The surface covered by the binder in this work was formed mainly by β-strands of D-aminoacyl-tRNA deacylase from Deinococcus geothermalis, together with the loops beside them. The binder was an 89-residue minibinder. All structures and binding outcomes described here were computed by a predictive model, and none was measured.

Target sequence: MRAVLQRVTRATCTVEGRVTGATGPGLLILLGVAPEDTPETAWRLAAKIVKLRVFADETGRMNRSVQDIGGGILSISQFTLYADTRRGNRPGFSGAAAPEHARALYAEFNAALRAQGVAVGEGVFGAHMMLDLTNDGPVTLFLDTAES

Starting binder sequence: MAERRRYRVEIPLDEPYRFIPLPDGTYLVPFRDEDGEVYWLVIPPRAFDDATFPAQVLRNGDIRWFRAVSRVEDGRLIIDLEEIDPDEQ

Predicted structure:
Amino acid sequence: MRAVLQRVTRATCTVEGRVTGATGPGLLILLGVAPEDTPETAWRLAAKIVKLRVFADETGRMNRSVQDIGGGILSISQFTLYADTRRGNRPGFSGAAAPEHARALYAEFNAALRAQGVAVGEGVFGAHMMLDLTNDGPVTLFLDTAES
Amino acid sequence: MAERRRYRVEIPLDEPYRFIPLPDGTYLVPFRDEDGEVYWLVIPPRAFDDATFPAQVLRNGDIRWFRAVSRVEDGRLIIDLEEIDPDEQ
Repeated sequence: MRAVLQRVTRATCTVEGRVTGATGPGLLILLGVAPEDTPETAWRLAAKIVKLRVFADETGRMNRSVQDIGGGILSISQFTLYADTRRGNRPGFSGAAAPEHARALYAEFNAALRAQGVAVGEGVFGAHMMLDLTNDGPVTLFLDTAES
Repeated sequence: MAERRRYRVEIPLDEPYRFIPLPDGTYLVPFRDEDGEVYWLVIPPRAFDDATFPAQVLRNGDIRWFRAVSRVEDGRLIIDLEEIDPDEQ
């Protein structure tokens, strides 16, 4: 399972002119699901993310988590995080899970974030999503559960 | 004290799927080091126009900052990376 995290002051997902999910101060998360991922994979990653200290404390140091600031998450499914690194004229995402498995594990991941006490806005799996955000940084993180 | 790292990243411009657009307008680009370890480089759009910029190299939740120098040669984006101390920039 792969995640890209971006620190935001706000983020909004719109599909066909309708807001599907939003957050104020917190994180935008792009989530990619691998075929070998399980519900445990999703829950472990969610538990790690909510504890990451990427928000400023009273001294301006990054000592606060999204939980500590009472922040929210906008969670977006993004299979392109499994883009192949091989050379060639054949684009591929062979490391990405099939849509049914990816949808199920995206739902598990969002449930896991909510179980940690974080408000979670969602996109629409497989839809053409328009994302609008205000970057608070830049602070970008990349997490891959297969690499430790 | 860790030794400062250097990388050269070369990406064919005819392989646009290697440039994963992020919602903030930057791109996420995977690359391999000499040992085959995969890292994730974050670049601004100006990287395509012969530029010098600070860049993040990401792996396993770690962020390392680099001074990046980009150029386009022979249909390839070439990015030379030299690790910098965040406190020096």

Each trial made substitutions in the template, meaning the best design so far. The first template was the starting binder, which could not be placed reliably on the target.

Trial 1 changed binder methionine 1 to glycine and was predicted to be neutral. Removing this side chain from the N-terminal loop left the binder without a dependable position.

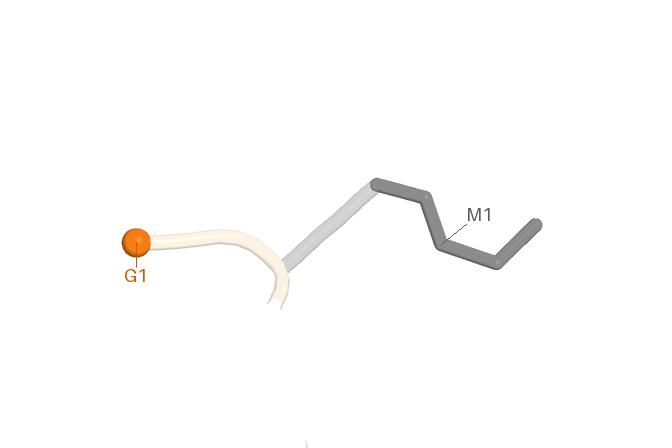
Methionine 1 to glycine, with the old binder overlaid on the new pose, the old side chain gray, the new residue orange and no target residue (otherwise blue) within range. In every panel, a dashed line is a polar contact in that particular model; a bond that most other predictions lack is treated as absent in the text.

Trial 2 combined tryptophan 40 to valine with asparagine 60 to tyrosine, and predicted binding stayed just as poor. An aromatic ring left the binder's fourth strand and another appeared in a loop, but no credible interface formed.

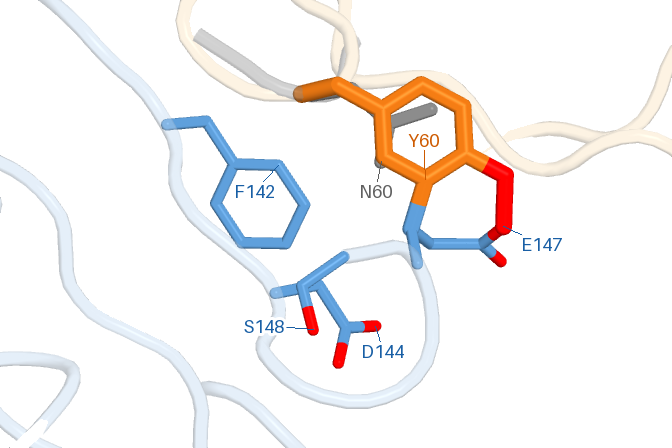
Asparagine 60 to tyrosine, with target Phe142, Asp144, Glu147 and Ser148.

In trial 3, glutamate 15 to serine, tyrosine 17 to valine and valine 38 to threonine were together predicted to be neutral. Smaller loop residues and a more polar fourth strand left the placement unresolved.

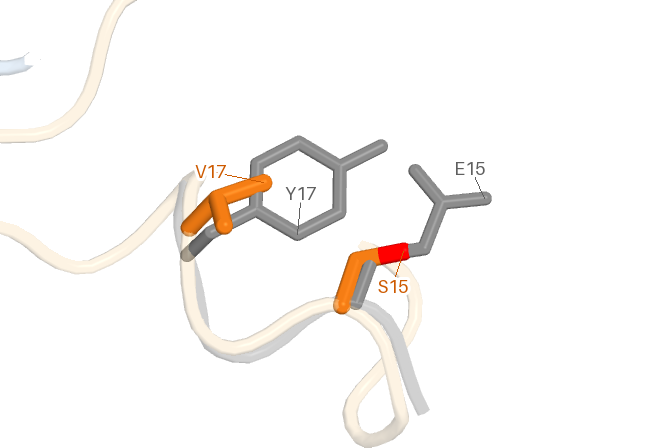
Tyrosine 17 to valine and glutamate 15 to serine, with the old binder overlaid and no target residue nearby.

Trial 4, with glutamate 15 to serine, tyrosine 17 to histidine and threonine 26 to aspartate, was predicted to bind no better. Altering the same loop while adding a charge to the third strand yielded no trustworthy contacts.

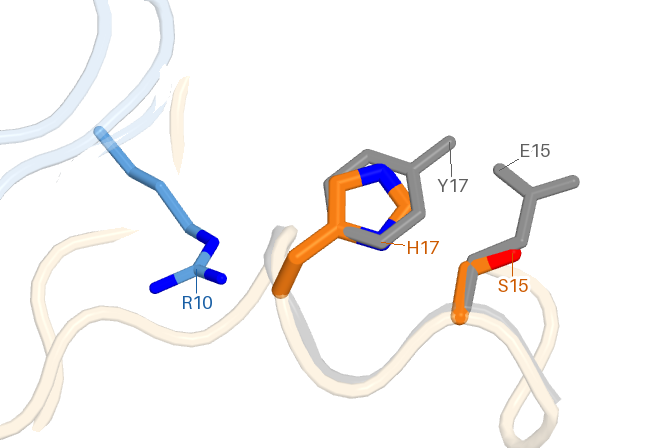
Tyrosine 17 to histidine and glutamate 15 to serine, with the old binder overlaid and target Arg10 drawn.

Trial 5 changed glutamate 15 to serine, valine 29 to leucine and isoleucine 63 to arginine, with no predicted effect on binding. These substitutions, in a loop and the third and sixth strands, also failed to settle the binder.

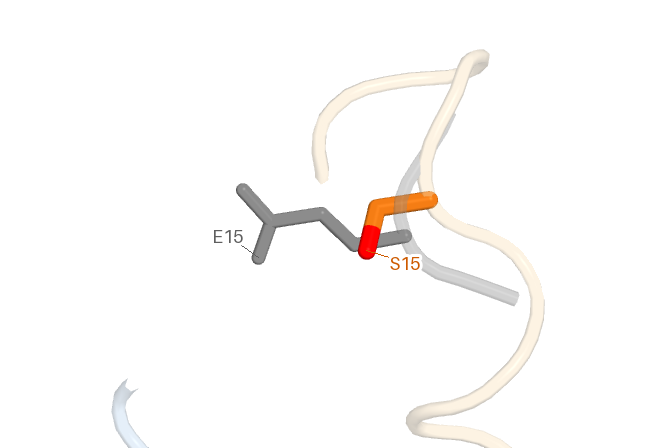
Glutamate 15 to serine, with the old binder overlaid and no target residue in range.

Tryptophan 40 to serine, in trial 6, was predicted to be neutral. The placement remained uncertain, and the starting binder was still the template. Ties between such poorly placed designs said little about what a residue could do in a formed interface.

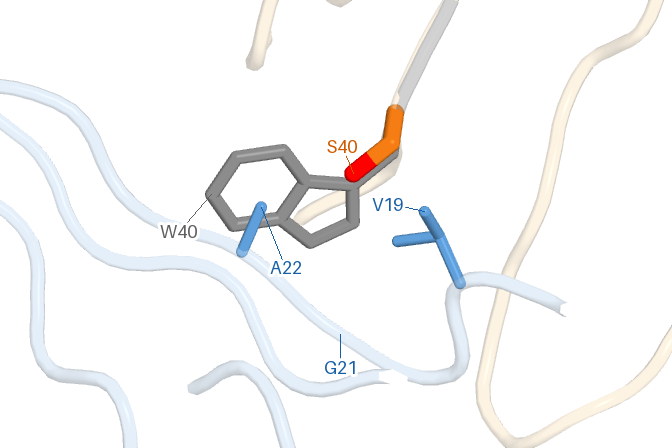
Tryptophan 40 to serine, with the old binder overlaid and target Val19, Gly21 and Ala22 drawn.

Trial 7 changed aspartate 24 to asparagine, proline 30 to lysine and arginine 46 to glutamate, and was predicted to improve binding greatly. The binder now took a defined position, in which its loop residue Asn24 lay against target Gln6 and Asn135 and hydrogen-bonded to them. Binder Lys30, in the third strand, sat near the similarly charged target Arg2, while Glu46, in a loop, made no lasting contact.

An amide can both donate and accept hydrogen bonds, which suits these partners. Replacing proline also restores a backbone NH and may have made the strand more regular. No substitution could be credited alone, and all three entered the template.

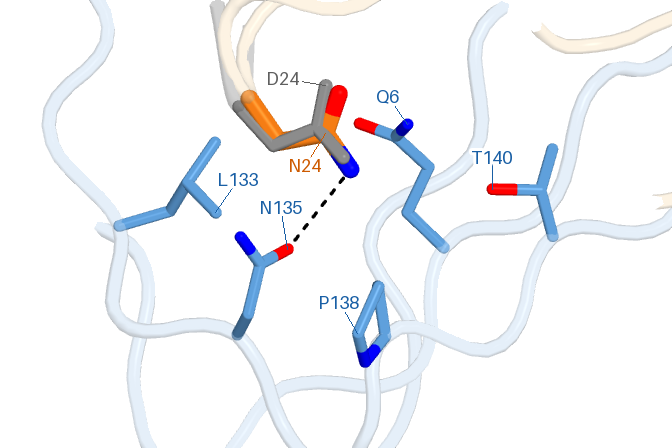
Aspartate 24 to asparagine, with target Gln6, Leu133, Asn135, Pro138 and Thr140.

In trial 8, tyrosine 17 to valine was predicted to be beneficial. The binder's tyrosine had rested against target Thr85, Asn89, Arg90 and Pro91 and hydrogen-bonded to the Asn89 backbone, whereas valine touched only Thr85 and Pro91. Lost contacts did not explain the gain, although a smaller residue may have fitted more easily beside this stretch of the target. Val17, which had not rescued the unplaced binder in trial 3, was carried forward.

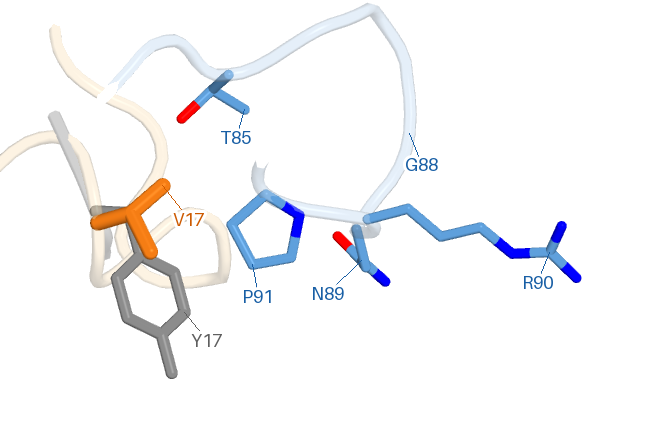
Tyrosine 17 to valine, with target Thr85, Gly88, Asn89, Arg90 and Pro91.

Trial 9 brought valine 17 to glutamate, glutamate 37 to arginine and alanine 68 to glycine, and was predicted to bind about as well as the template. Binder Glu17 traded the contacts with target Thr85 and Pro91 for a salt bridge to Arg86, while strand positions 37 and 68 had no persistent target contact. Binder Lys30 left target Arg2 and joined binder Trp40 against target Asp84, but binder Gln56 lost its packing against target Thr140. Gains and losses may have cancelled, and the template was kept.

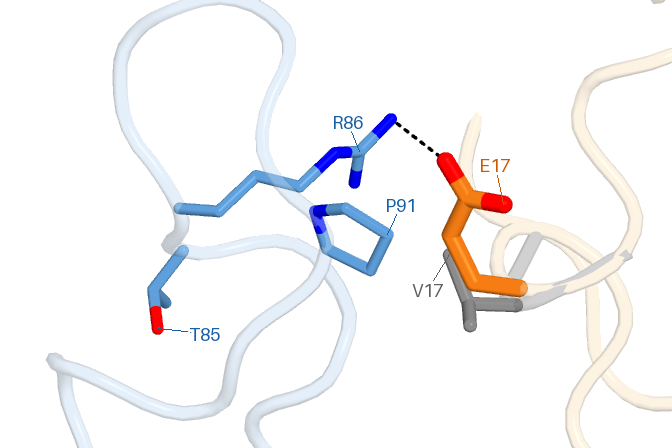
Valine 17 to glutamate, with target Thr85, Arg86 and Pro91.

Methionine 1 to glycine, valine 17 to glutamate and isoleucine 63 to valine made up trial 10, which was predicted to be neutral. Binder Glu17 again paired with target Arg86, this time keeping contact with Pro91. In the binder's sixth strand, Val63 still reached target Leu141, and position 1 stayed out of the interface. The salt bridge again came with no net advantage, so nothing was adopted.

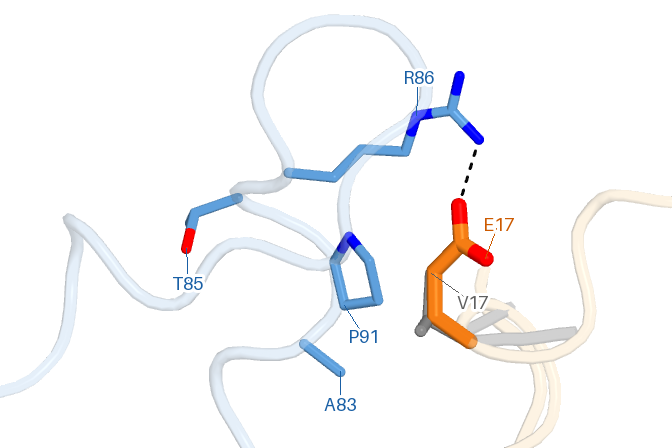
Valine 17 to glutamate, with target Ala83, Thr85, Arg86 and Pro91.

Trial 11 changed asparagine 24 to aspartate, isoleucine 63 to valine and glutamate 82 to threonine, and was predicted to impair binding. Binder Asp24 kept the hydrogen bonds to target Gln6 and Asn135 but no longer packed against them. Binder Val63 lost target Leu141 and only grazed Thr140, while position 82 made no stable contact in either form. Looser packing was a plausible cause, especially as binder Leu22 also parted from target Val4. The template stood.

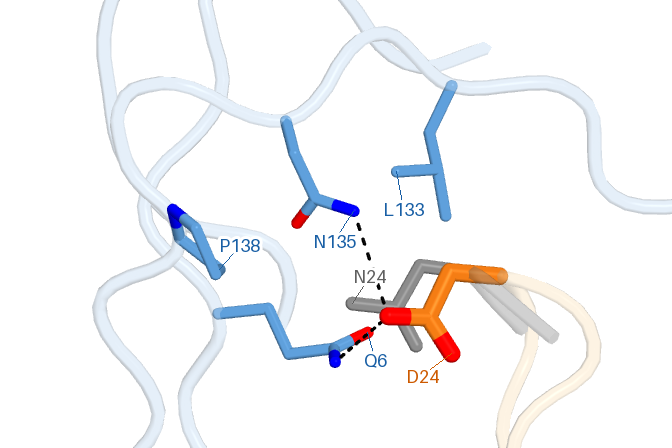
Asparagine 24 to aspartate, with target Gln6, Leu133, Asn135 and Pro138.

In trial 12, valine 17 to histidine, asparagine 24 to aspartate and leucine 41 to alanine were predicted to be strongly deleterious. Binder His17 hydrogen-bonded to the backbone of target Gly88 and lay against Asn89 and Pro91, and binder Asp24 preserved the asparagine's contacts. Elsewhere, binder Ile20 and Trp40 lost target Leu81 and Arg2, respectively. Leu41 had no regular target contact, so shortening it may have undermined the binder's own fold around the fourth strand, though this was not tested alone. The set was discarded.

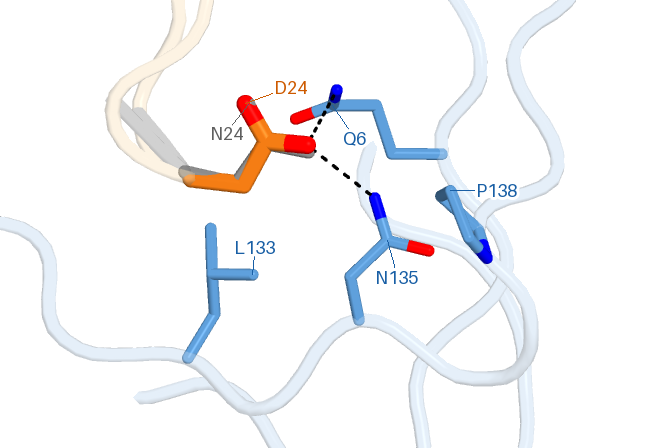
Asparagine 24 to aspartate, beside target Gln6, Leu133, Asn135 and Pro138.

Trial 13, carrying leucine 22 to threonine, proline 23 to phenylalanine and asparagine 24 to tyrosine, was predicted to bind far worse. In the template, Leu22 had met target Val4 and Gln6, and Pro23 had nestled among target Leu28, Leu30, Leu131 and Leu133, next to the hydrogen bonds of binder Asn24. The variant could no longer be placed with confidence and was dropped. This compact turn probably could not accommodate a polar residue and two large rings at once.

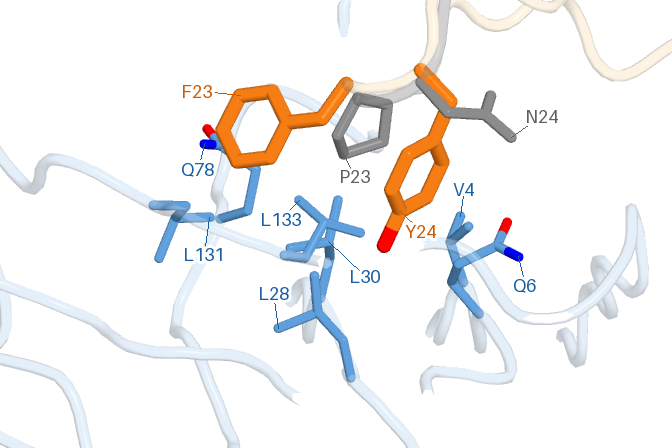
Asparagine 24 to tyrosine and proline 23 to phenylalanine, with the old binder overlaid and target residues including Gln6, Leu28, Leu30, Leu131 and Leu133.

Tryptophan 65 to phenylalanine, in trial 14, was predicted to impair binding, though with some doubt. Either ring, on the binder's sixth strand, only brushed target Pro138, so the local contacts offered no explanation. Farther off, binder Ile63 gained target Val139, while binder Ile20 and Trp40 lost target Leu81 and Arg2. Trp65 stayed.

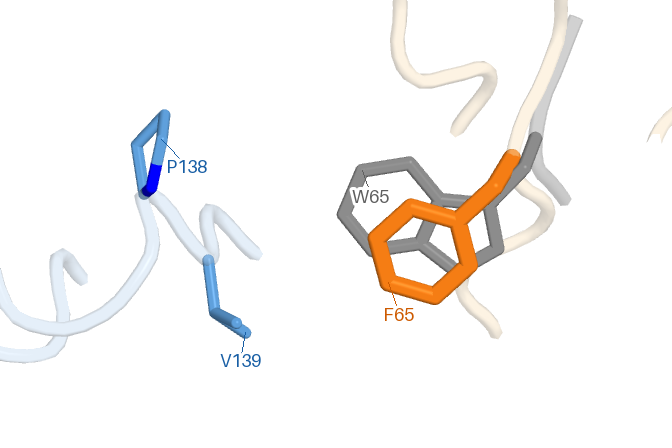
Tryptophan 65 to phenylalanine, with target Pro138 and Val139.

Trial 15 paired valine 17 to glutamate with asparagine 24 to aspartate and was predicted to improve binding slightly. Binder Glu17 only skimmed target Ala83 and Arg86, without a salt bridge, and binder Asp24 retained the hydrogen bonds to target Gln6 and Asn135 while packing against Gln6 alone. The small benefit may have arisen elsewhere, since binder Asn60 gained a hydrogen bond to the backbone of target Glu147 and binder Lys30 moved away from target Arg2. Both substitutions entered the template, returning position 24 to its starting residue.

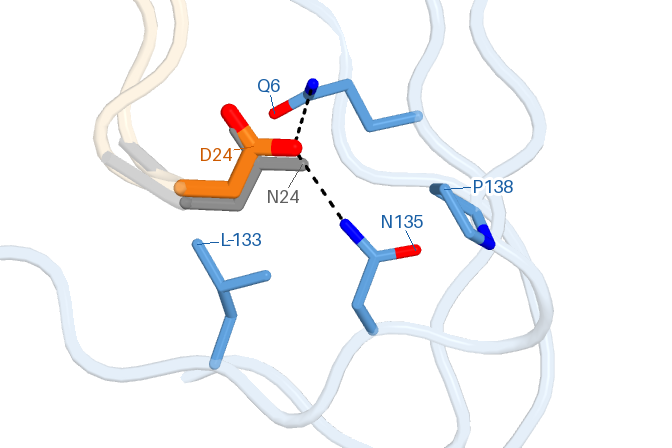
Asparagine 24 to aspartate, shown with target Gln6, Leu133, Asn135 and Pro138.

In trial 16, isoleucine 20 to histidine was predicted to be highly deleterious. Ile20, in the binder's second strand, had pressed against target Ala83, but histidine made only glancing contact with Thr80 and Ala83. Binder Leu22 and Leu28 also lost target Val4 and Phe142, respectively. A flat, polar ring apparently fitted badly enough to disturb the surrounding hydrophobic contacts, and it was rejected.

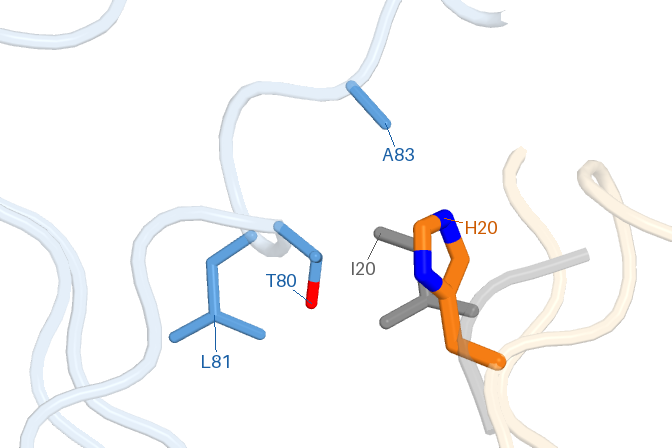
Isoleucine 20 to histidine, with target Thr80, Leu81 and Ala83.

Trial 17 changed isoleucine 20 to valine and was predicted to be neutral. Valine lightly touched target Thr80, Leu81 and Ala83, while binder Glu15 and Glu17 gained contact with target Arg86. Set beside the histidine result, this suggested that a branched aliphatic side chain mattered more here than its exact length. The template kept Ile20.

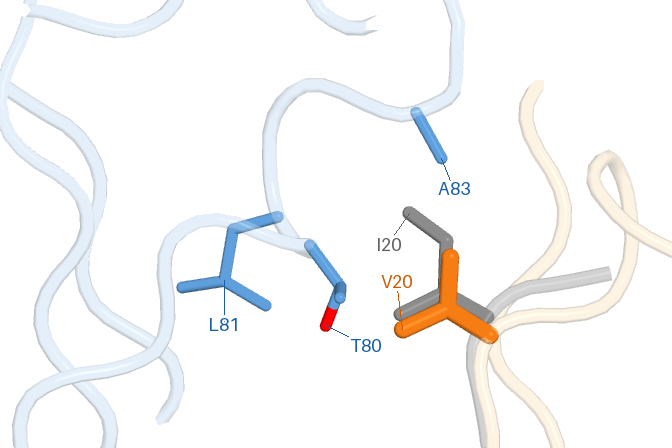
Isoleucine 20 to valine, with target Thr80, Leu81 and Ala83.

With leucine 58 to isoleucine, the design in trial 18 was predicted to bind worse. Leu58, in the binder's fifth strand, had spanned target Thr140, Leu141 and Phe142, and isoleucine lost Thr140. Nearby, binder Asn60 lost its hydrogen bonds to the backbones of target Phe142 and Glu147. Moving the side-chain branch closer to the main chain may have disrupted pairing with the target strand, even though the residue's size was unchanged. Leu58 was retained.

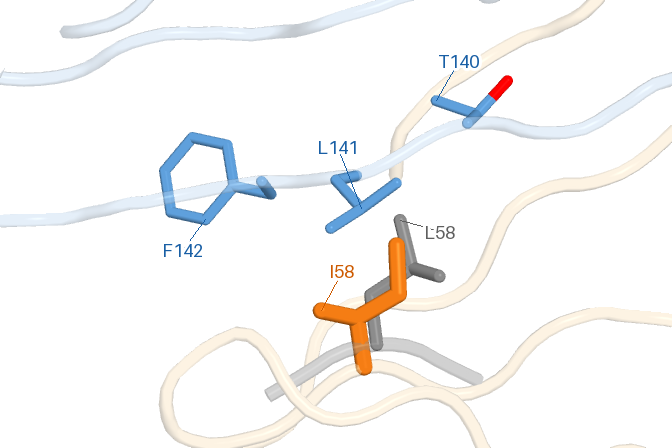
Leucine 58 to isoleucine, with target Thr140, Leu141 and Phe142.

Trial 19 combined aspartate 24 to asparagine, aspartate 49 to glutamate and isoleucine 63 to valine, and was predicted to be deleterious. Binder Asn24 kept the hydrogen bonds and added packing against target Asn135, and loop position 49 had no consistent contact. Binder Val63 scarcely reached target Thr140 and Leu141, where isoleucine had sat firmly against Leu141. Valine was never tested alone here, but its designs fared worse when that contact weakened and tied when it held, which pointed to the Leu141 contact as useful. The template was unchanged.

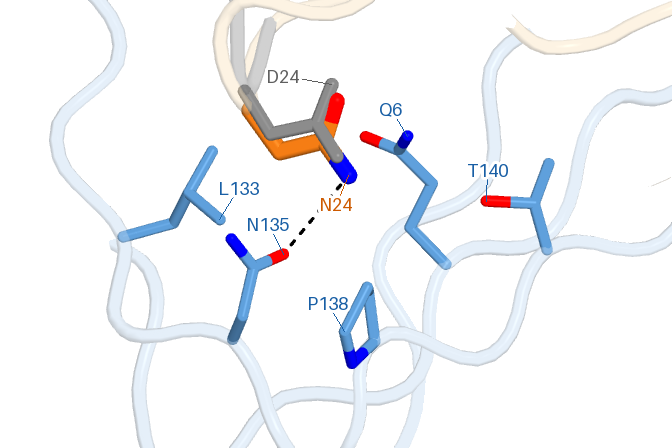
Aspartate 24 to asparagine, beside target Gln6, Leu133, Asn135, Pro138 and Thr140.

The best design overall came from trial 15. It differed from the start by tyrosine 17 to glutamate, proline 30 to lysine and arginine 46 to glutamate, and was predicted to bind far better, with moderate confidence in the modelled interface.

Final binder sequence: MAERRRYRVEIPLDEPERFIPLPDGTYLVKFRDEDGEVYWLVIPPEAFDDATFPAQVLRNGDIRWFRAVSRVEDGRLIIDLEEIDPDEQ

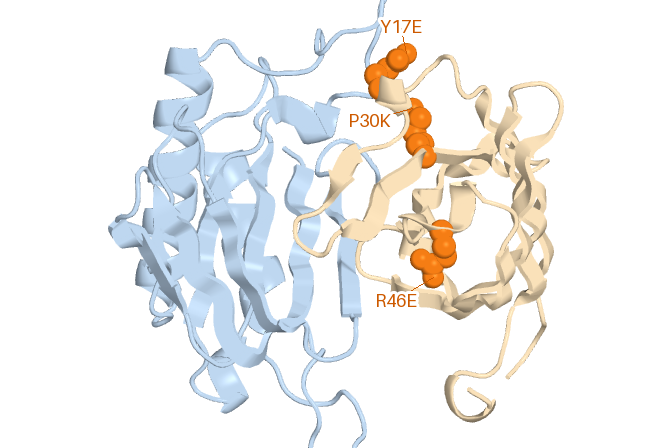
The whole final complex, with the target pale blue, the binder pale orange and the side chains that differ from the start as orange spheres.

The predictions favored a binder that paired with the target strand from Val139 to Phe142. Binder Asn60 and Gly61 made backbone hydrogen bonds with target Phe142, and binder Gln56 bonded to the backbone of target Thr140. Hydrophobic binder residues Leu28, Trp40, Val42, Leu58 and Ile63 covered that strand, with leucine preferred at 58 and probably isoleucine at 63.

They also favored an aliphatic residue at binder position 20, Leu22 against target Val4, Pro23 in the target's leucine cluster, and aspartate or asparagine at 24 to meet target Gln6 and Asn135. Binder Lys30 formed a salt bridge with target Asp84 in the final model, and position 17 did better with valine or glutamate than with tyrosine. The predictions argued against histidine at 20 and β-branching at 58 and, less directly, against bulky rings at 23 and 24 or shortening Leu41 or Ile63.